Designing a nanobody against a Catellatospora methionotrophica glutathione S-transferase

This site poses a mixed chemical problem. On one side, short helices expose aromatic and small side chains that offer surface to bury. On the other, a strand runs into a loop crowded with acidic and basic residues, where burial has to be paid for with hydrogen bonds or complementary charge. The target was glutathione S-transferase from Catellatospora methionotrophica (possibly a single domain of it), and the binder was a 125-residue nanobody. All structures and binding verdicts here came from computation, and none from measurement.

Target: MLIYKILLPSEWAALEQAGQFDGSPFDHASGFVHLSSRDQVAATALRVFGGEPELVVVAVDPRAVTETLRWEESRDRGVFPHVYGPLLRSAVVAVYRVAGAAAVDEALPR

Starting nanobody: QVQLQESGGGLVQAGGSLRLSCAASGRTSSINVAGWFRKAPGKEREFVAAINLSDDIIYYADSVKGRFAFSRDNAKNTVYLQMNSLKPEDTAVYYCVAETAYTSDRGLRVFRAYWGQGTQVTVSS

The two are predicted to dock like this:
């Protein structure tokens, strides 16, 4: 099962240039990178990125982040994947450019 | 359960200042992160500032560094955003956010983000 990170286009560009993503400023304040399961990602996009004209959703193989990945409960929203460390470019197995949060569910494979 | 109430928004001329407040109530002892996001017409919600409450390290968006100052009053369970040198592009609804974190009886870490209803800031030229 793949896990997903929703990025702004500028964050994806920075990830490609640096070879890794260290987290958004909010991720840094929390101490981990917030990701989503396939079943969570569309709702997360609408909740956090509603109205954004373009998003970059990256698929991450959880086996590439085994040492830092924790599945942690979010009260009333289920269990979410948190990565306590950077996301390496090599952990990204697919990249989806999506025309806004409402298009995320249709753009990603089932 | 955490409730967040923002205040301090309003209309101000460019170059002016406002101070936003966010008061937390409910089970506030588990709040690990507090912060501010904003949403402007035609733009996405963007991060403004946040504090990690265990080490007091503050993070700012590049667009506000040097102009905005985050602070808190632990006795009042309130965080503040002092906004100086305001520009028309700072016009937005500003949202307070708090992330709680605690360890359940089963030893699992439990997280939840709570959002306020927002306060309008309008910067006129």
């Amino acid at each position: 099962m793949l896990i997903y990170k929703i990025l702004l286009p500028s964050e994806w560009a920075a990830l490609e240039q640096a070879g890794q993503f260290d987290g958004s400023p909010f991720d840094h304040a929390s101490g981990f990178v917030h990701l989503s399961s396939r079943d969570q990602v569309a709702a997360t996009a609408l909740r956090v990125f509603g109205g954004e004209p373009e998003l970059v959703v990256v698929a991450v193989d959880p086996r590439a982040v085994t040492e830092t990945l924790r599945w942690e409960e979010s009260r009333d929203r289920g269990v979410f994947p948190h990565v306590y460390g950077p996301l390496l470019r090599s952990a990204v197995v697919a990249v989806y450019r999506v025309a806004g949060a409402a298009a995320v569910d249709e753009a990603l494979p089932r | 359960q955490v409730q967040l109430q923002e205040s301090g928004g309003g209309l101000v001329q460019a170059g002016g200042s406002l101070r936003l407040s966010c008061a937390a109530s409910g089970r506030t002892s588990s709040i690990n992160v507090a912060g501010w996001f904003r949403k402007a017409p035609g733009k996405e919600r963007e991060f403004v500032a946040a504090i990690n409450l265990s080490d007091d390290i503050i993070y700012y968006a590049d667009s506000v560094k040097g102009r905005f100052a985050f602070s808190r009053d632990n006795a009042k369970n309130t965080v503040y955003l002092q906004m100086n040198s305001l520009k028309p592009e700072d016009t937005a609804v500003y949202y307070c956010v708090a992330e709680t974190a605690y360890t359940s009886d089963r030893g699992l870490r439990v997280f939840r983000a709570y959002w306020g209803q927002g306060t309008q800031v309008t910067v006129s030229s």

Numbering is sequential along each chain and follows no antibody scheme. Every mutation was in the nanobody, and each mutant was compared with the baseline, the best design up to that point.

1. A50G, N52L and Y59F, all in CDR2, were together predicted to diminish binding. N52 had hydrogen-bonded to the backbone of target A29, Y59 had rested against target H28 and A29, and A50 had grazed A29. Leucine cannot supply that hydrogen bond, but the mutant could not be placed reliably, and no single mutation could be blamed.

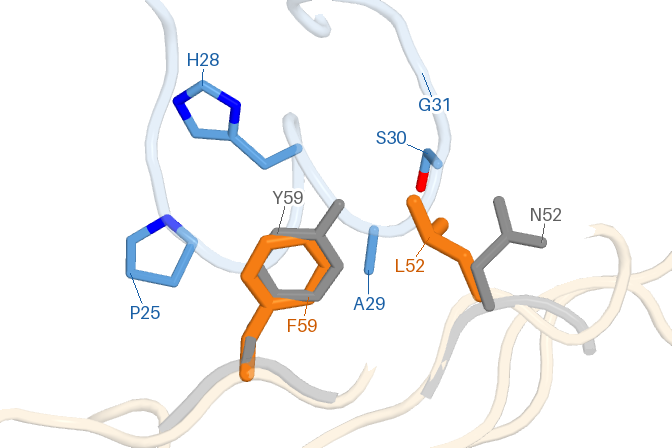
Y59F and N52L overlaid on the baseline pose near target H28 and A29, with old side chains gray, new ones orange and target residues blue. In every panel, a dashed line is a polar contact in that particular model; the text follows the consensus of the predictions, so the two can differ.

2. Combining N52F with the CDR3 mutations R106L and F111L was predicted to be damaging. Binder F111 had nestled against target F32, E72 and H82, its backbone bonding to the E73–R75 stretch, while R106 had no regular partner. Leucine may have filled the aromatic niche poorly, though the pose was uncertain and N52F could have been responsible.

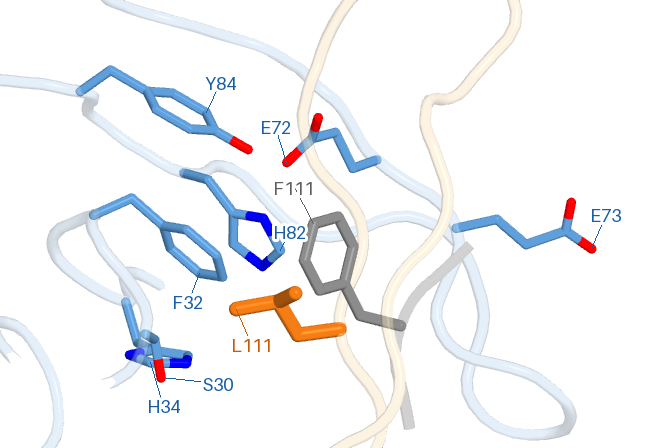
F111L superimposed on the baseline pose, with target F32, E72 and H82.

3. N32R in CDR1 plus R106N was predicted to be tolerated, with little net change. The longer R32 hydrogen-bonded to the backbone of target S30, which N32 had only brushed, but binder E99 lost contact with target F26. Position 106 still had no steady contact. Gain and loss may have cancelled, and the baseline stayed.

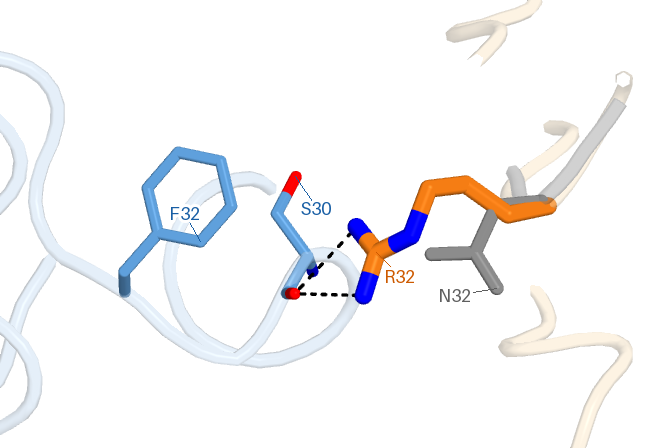
N32R beside target S30 and F32.

4. N52F, Y102W and R109D gave a mutant predicted to bind more weakly. In CDR3, Y102 had skimmed target R75, and R109 had paired backbone to backbone with target E73. Aspartate near target E72 might have been repelled, but no dependable pose emerged, and N52F again confounded the comparison.

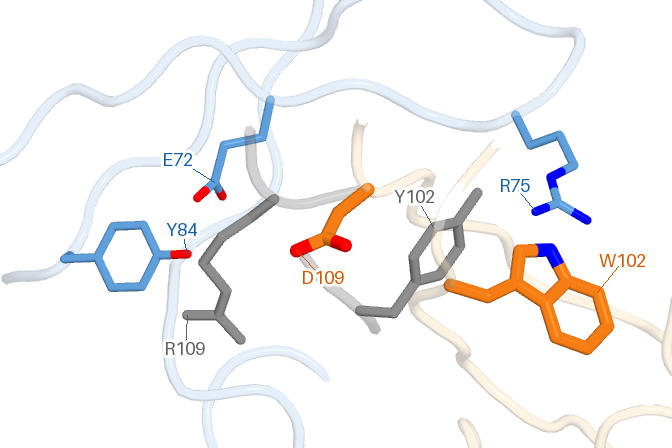
R109D and Y102W overlaid on the baseline pose near target E72, R75 and Y84.

5. The CDR3 set Y102R, F111M and R112I was predicted to diminish binding. Binder R112 had formed a salt bridge with target D76 and a hydrogen bond to the R75 backbone, despite lying near the like-charged R77. Isoleucine offered this loop nothing polar, and methionine removed the ring at 111. Either could have mattered, but the new contacts were unresolved.

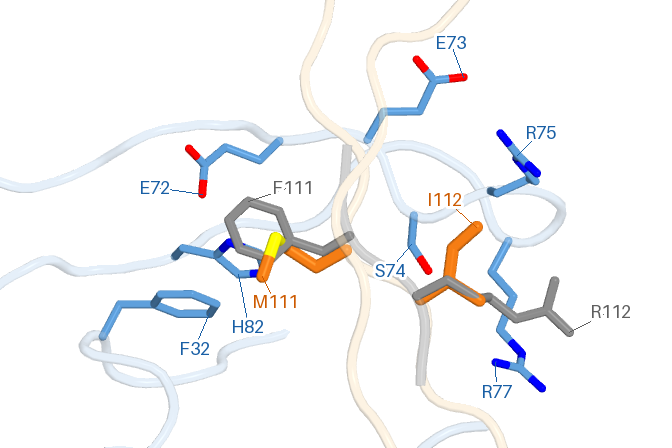
F111M and R112I superimposed on the baseline pose, with target F32, R75, R77 and H82.

6. Y59F, E99I and R112S were jointly predicted to be damaging. E99 in CDR3 had lain against target F26 while hydrogen-bonding to target S30 and H34. Isoleucine cannot satisfy those polar partners, and serine cannot form a salt bridge with target D76. Both were plausible costs in a mutant with no trustworthy pose.

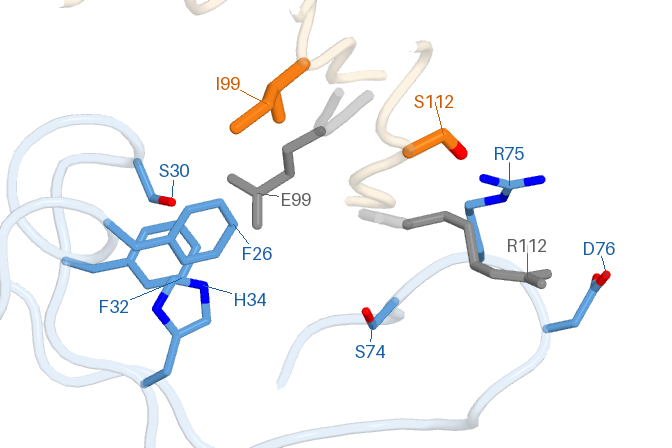
E99I and R112S with target F26, S30, H34 and D76.

7. With R106N, R109I and F111Q, predicted binding fell. R106N had already appeared in a neutral mutant, pointing suspicion at the other mutations. A polar glutamine seemed a poor replacement for the ring beside target F32 and H82, although the uncertain placement left this unconfirmed.

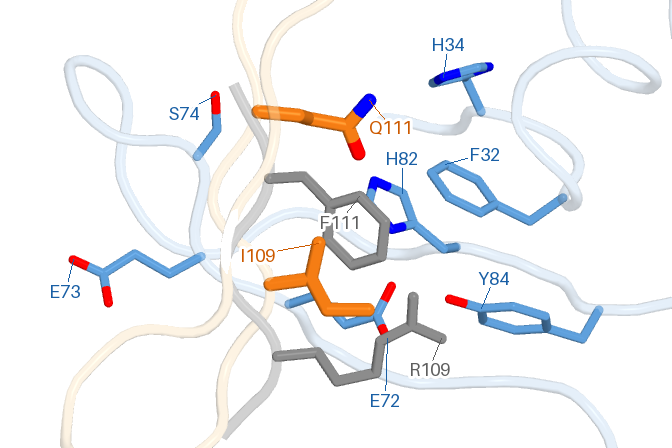
F111Q and R109I near target F32, E72, E73 and H82.

8. N52F alone was predicted to diminish binding. It replaced the amide that bonded to target A29 with a bulky ring, and the complex was no longer modelled convincingly. Crowding and the missing hydrogen bond were both candidate causes. Since this mutation was enough by itself, mutants 2 and 4 said little about their other mutations.

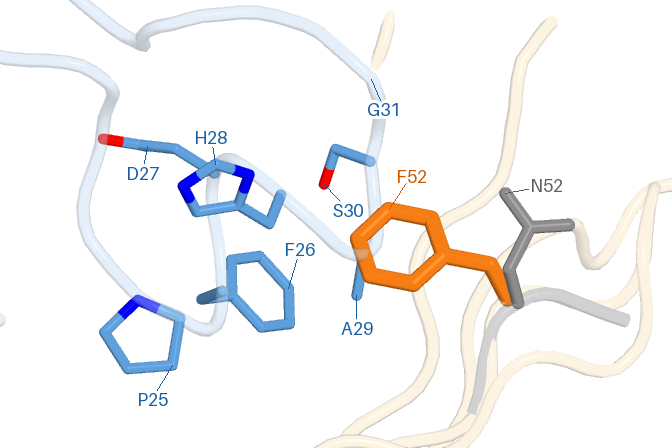
N52F overlaid on the baseline pose beside target P25 through G31.

9. A50F, Y59I and V110Y were predicted to be damaging as a group. They put a ring where alanine had grazed target A29, removed the ring beside target H28, and enlarged a CDR3 valine seated against target E73 and R75. Poor shape matching was possible, but there was no reliable pose to inspect.

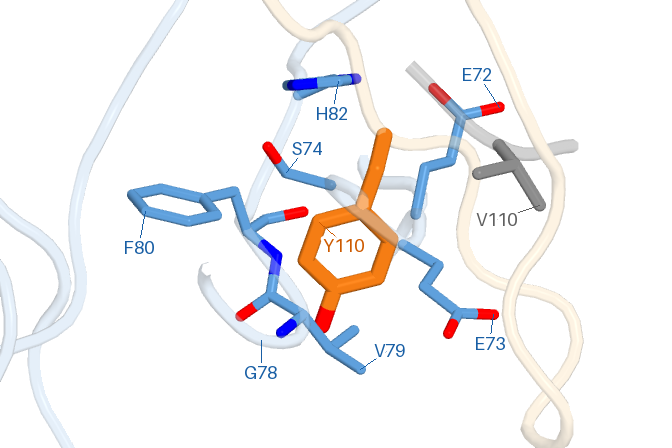
V110Y superimposed on the baseline pose near target E72, E73 and S74.

10. For A50N, N52Y and Y59G, the prediction was diminished binding. Glycine removed the side chain that had covered target H28 and A29, while tyrosine at 52 probably shared phenylalanine's problem. Once more, the new contacts could not be determined.

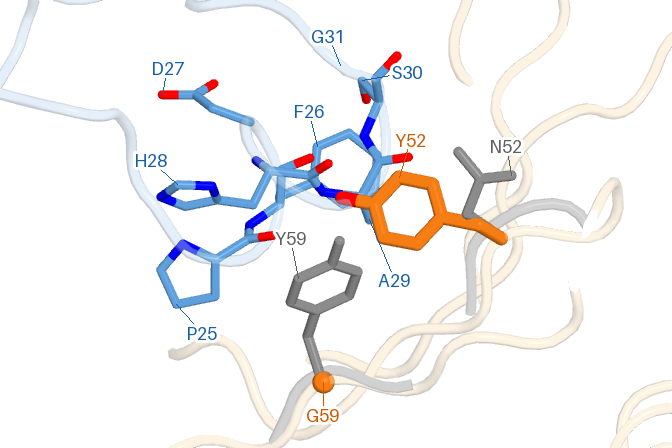
N52Y and Y59G overlaid on the baseline pose near target H28 and A29.

11. N52G on its own was predicted to boost binding. The hydrogen bond to target A29 disappeared, leaving only a faint contact, so that bond was dispensable. Alongside the leucine, phenylalanine and tyrosine mutants, this suggested that space or backbone freedom mattered more at 52. This mutant became the baseline.

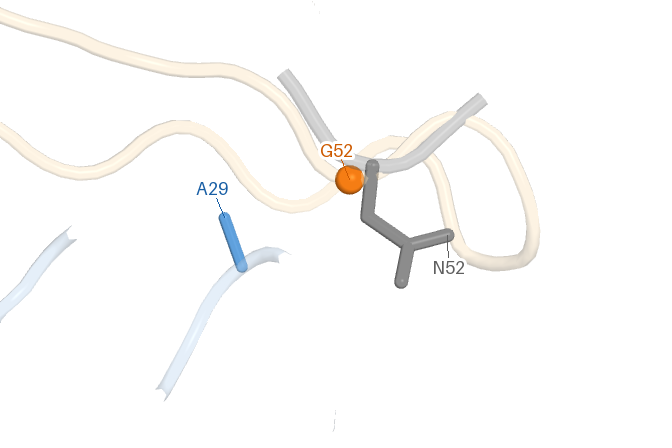
N52G next to target A29.

12. Pairing I51S with V97A was predicted to be damaging. V97 in CDR3 had touched target F26, and alanine would cover less of that ring. I51 in CDR2 had no steady target contact but may have supported the nanobody fold. The pose was too doubtful to separate these explanations.

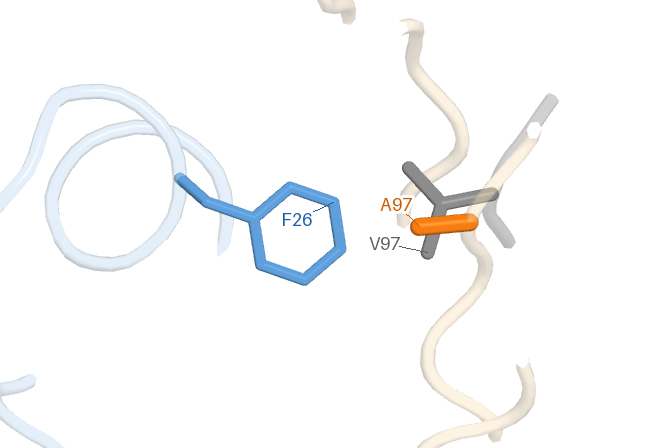
V97A beside target F26.

13. S54R, R109P and R112D together were predicted to be advantageous. Binder D112 gave up arginine's salt bridge to target D76 but formed one with R77, turning a repulsion into an attraction, and it hydrogen-bonded to target S74 and the R75 backbone. P109 leaned on target E72, shedding arginine's bonds to E72, E73 and Y84 and its proximity to the positive R70. Binder F111 lost backbone bonds to target S74 and R75, V110 gained contact with S74, and position 54 stayed out of contact. Better charge matching was a plausible, unisolated cause. All three mutations were carried forward.

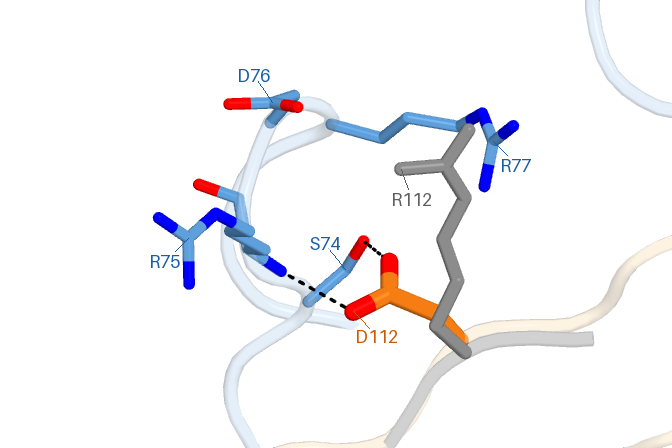
R112D with target S74, R75, D76 and R77.

14. The CDR1 pair S29F and V33A was predicted to boost binding. Binder A33 kept valine's contacts with target F26, A29 and S30, and the new binder F29 just reached target R75. Framework W115 also came against target V48, so the smaller residue at 33 may have let the nanobody settle differently. Both mutations joined the baseline.

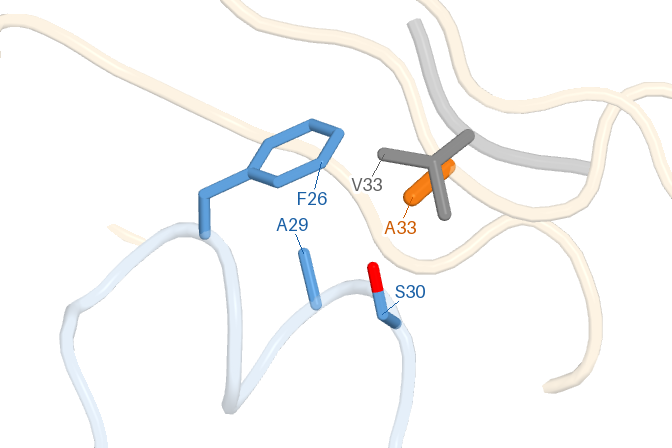
V33A against target F26, A29 and S30.

15. A50L with Y114L was predicted to leave binding about unchanged. L50 reached target P25 and F26, and binder A113 and D112 picked up contacts with target F26 and R77, respectively. However, binder A33 lost target F26, and Y59 lost target H28 and A29. Position 114 had no regular partner either way. Contacts seemed merely redistributed, and neither mutation was kept.

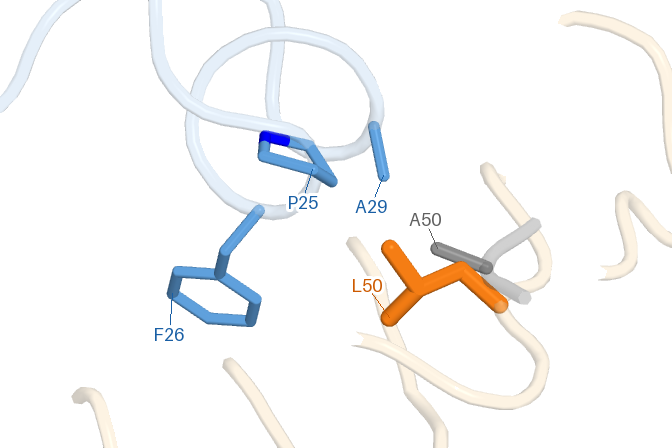
A50L near target P25, F26 and A29.

16. T28G, L53M and A113I were predicted to be advantageous. In CDR3, A113 had only skirted target R77, whereas I113 sat against target H34. That added burial was the most visible explanation, although indirect effects from 28 and 53, neither in steady contact, could not be excluded. This became the new baseline.

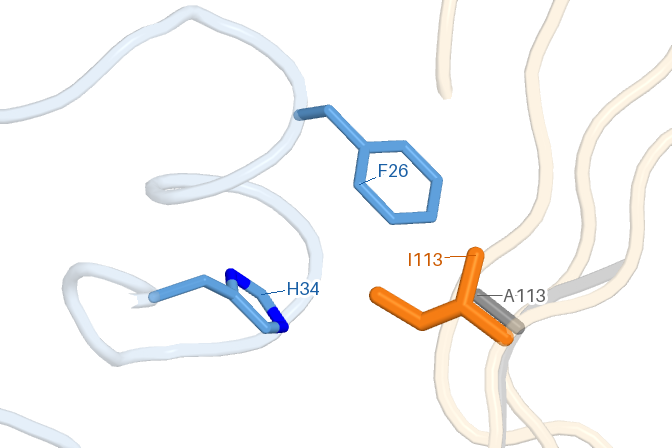
A113I with target F26 and H34.

17. V97H was predicted to be tolerated, without a clear gain. Histidine preserved the contact with target F26, and framework R45 gained contacts with target L8, F49 and E52. The contacts did not explain why this brought no benefit, and valine was retained.

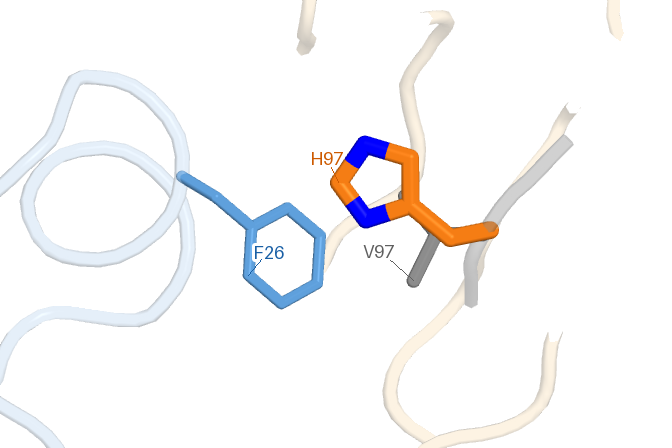
V97H beside target F26.

18. F29G, G52N and V110T were together predicted to diminish binding. Binder N52 regained its hydrogen bond to target A29, T110 added one to target E73, and binder R54, L108 and F111 made new contacts. Against that, binder A33 lost target S30 and position 29 no longer reached target R75. Undoing the helpful glycine at 52 was a likely cost that the extra hydrogen bonds did not repay. The baseline stayed.

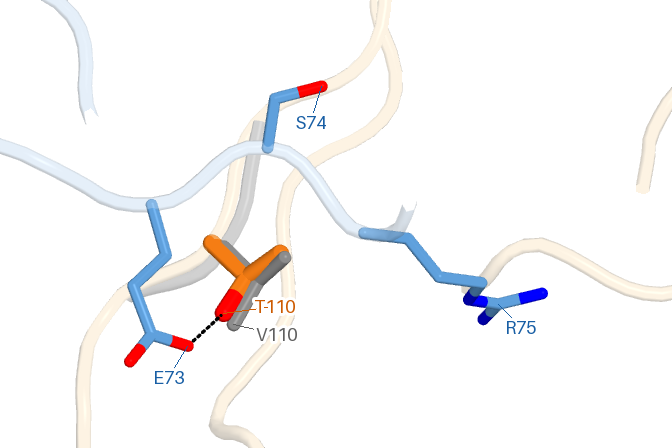
V110T with target E73, S74 and R75.

The best design was mutant 16, carrying T28G, S29F, V33A, N52G, L53M, S54R, R109P, R112D and A113I. It had a confidently modelled interface and was predicted to bind far better than the starting nanobody.

Final nanobody: QVQLQESGGGLVQAGGSLRLSCAASGRGFSINAAGWFRKAPGKEREFVAAIGMRDDIIYYADSVKGRFAFSRDNAKNTVYLQMNSLKPEDTAVYYCVAETAYTSDRGLPVFDIYWGQGTQVTVSS

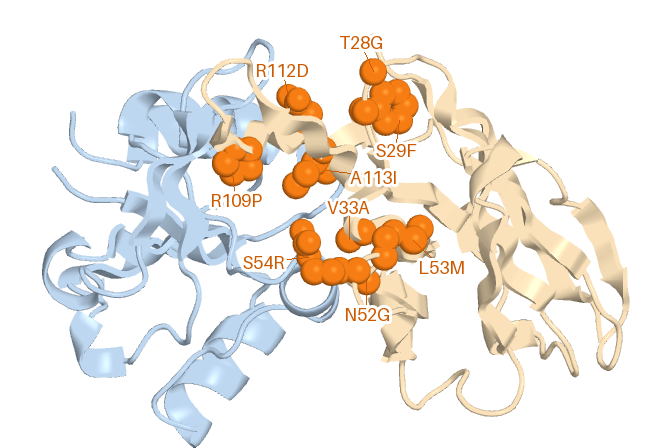
The final complex, with the target pale blue, the nanobody pale orange and side chains that differ from the start as orange spheres.

The predictions favored enclosing target F26 with binder A33, F37, V97 and E99, with F47 and Y59 covering the neighboring P25, H28 and A29. They favored small residues facing this helix, most clearly glycine at 52, where bulky side chains are best avoided. Binder E99 supplied hydrogen bonds to target S30 and H34, and a nonpolar I113 also covered H34. The framework contributed too, with K39 pairing with target E52, E44 bonding to target S10, and R45 and W115 meeting target V48.

Along the charged stretch, the favored arrangement kept an aromatic F111 against target F32, E72 and H82, with its backbone paired to E73. Every replacement of that ring fared worse, though always alongside other mutations. Aspartate at 112 appeared to suit the target S74–R77 loop, even though its salt bridge was absent from the final model. Overall, the predictions favored close fit and compatible charge over simply adding bulk or hydrogen bonds.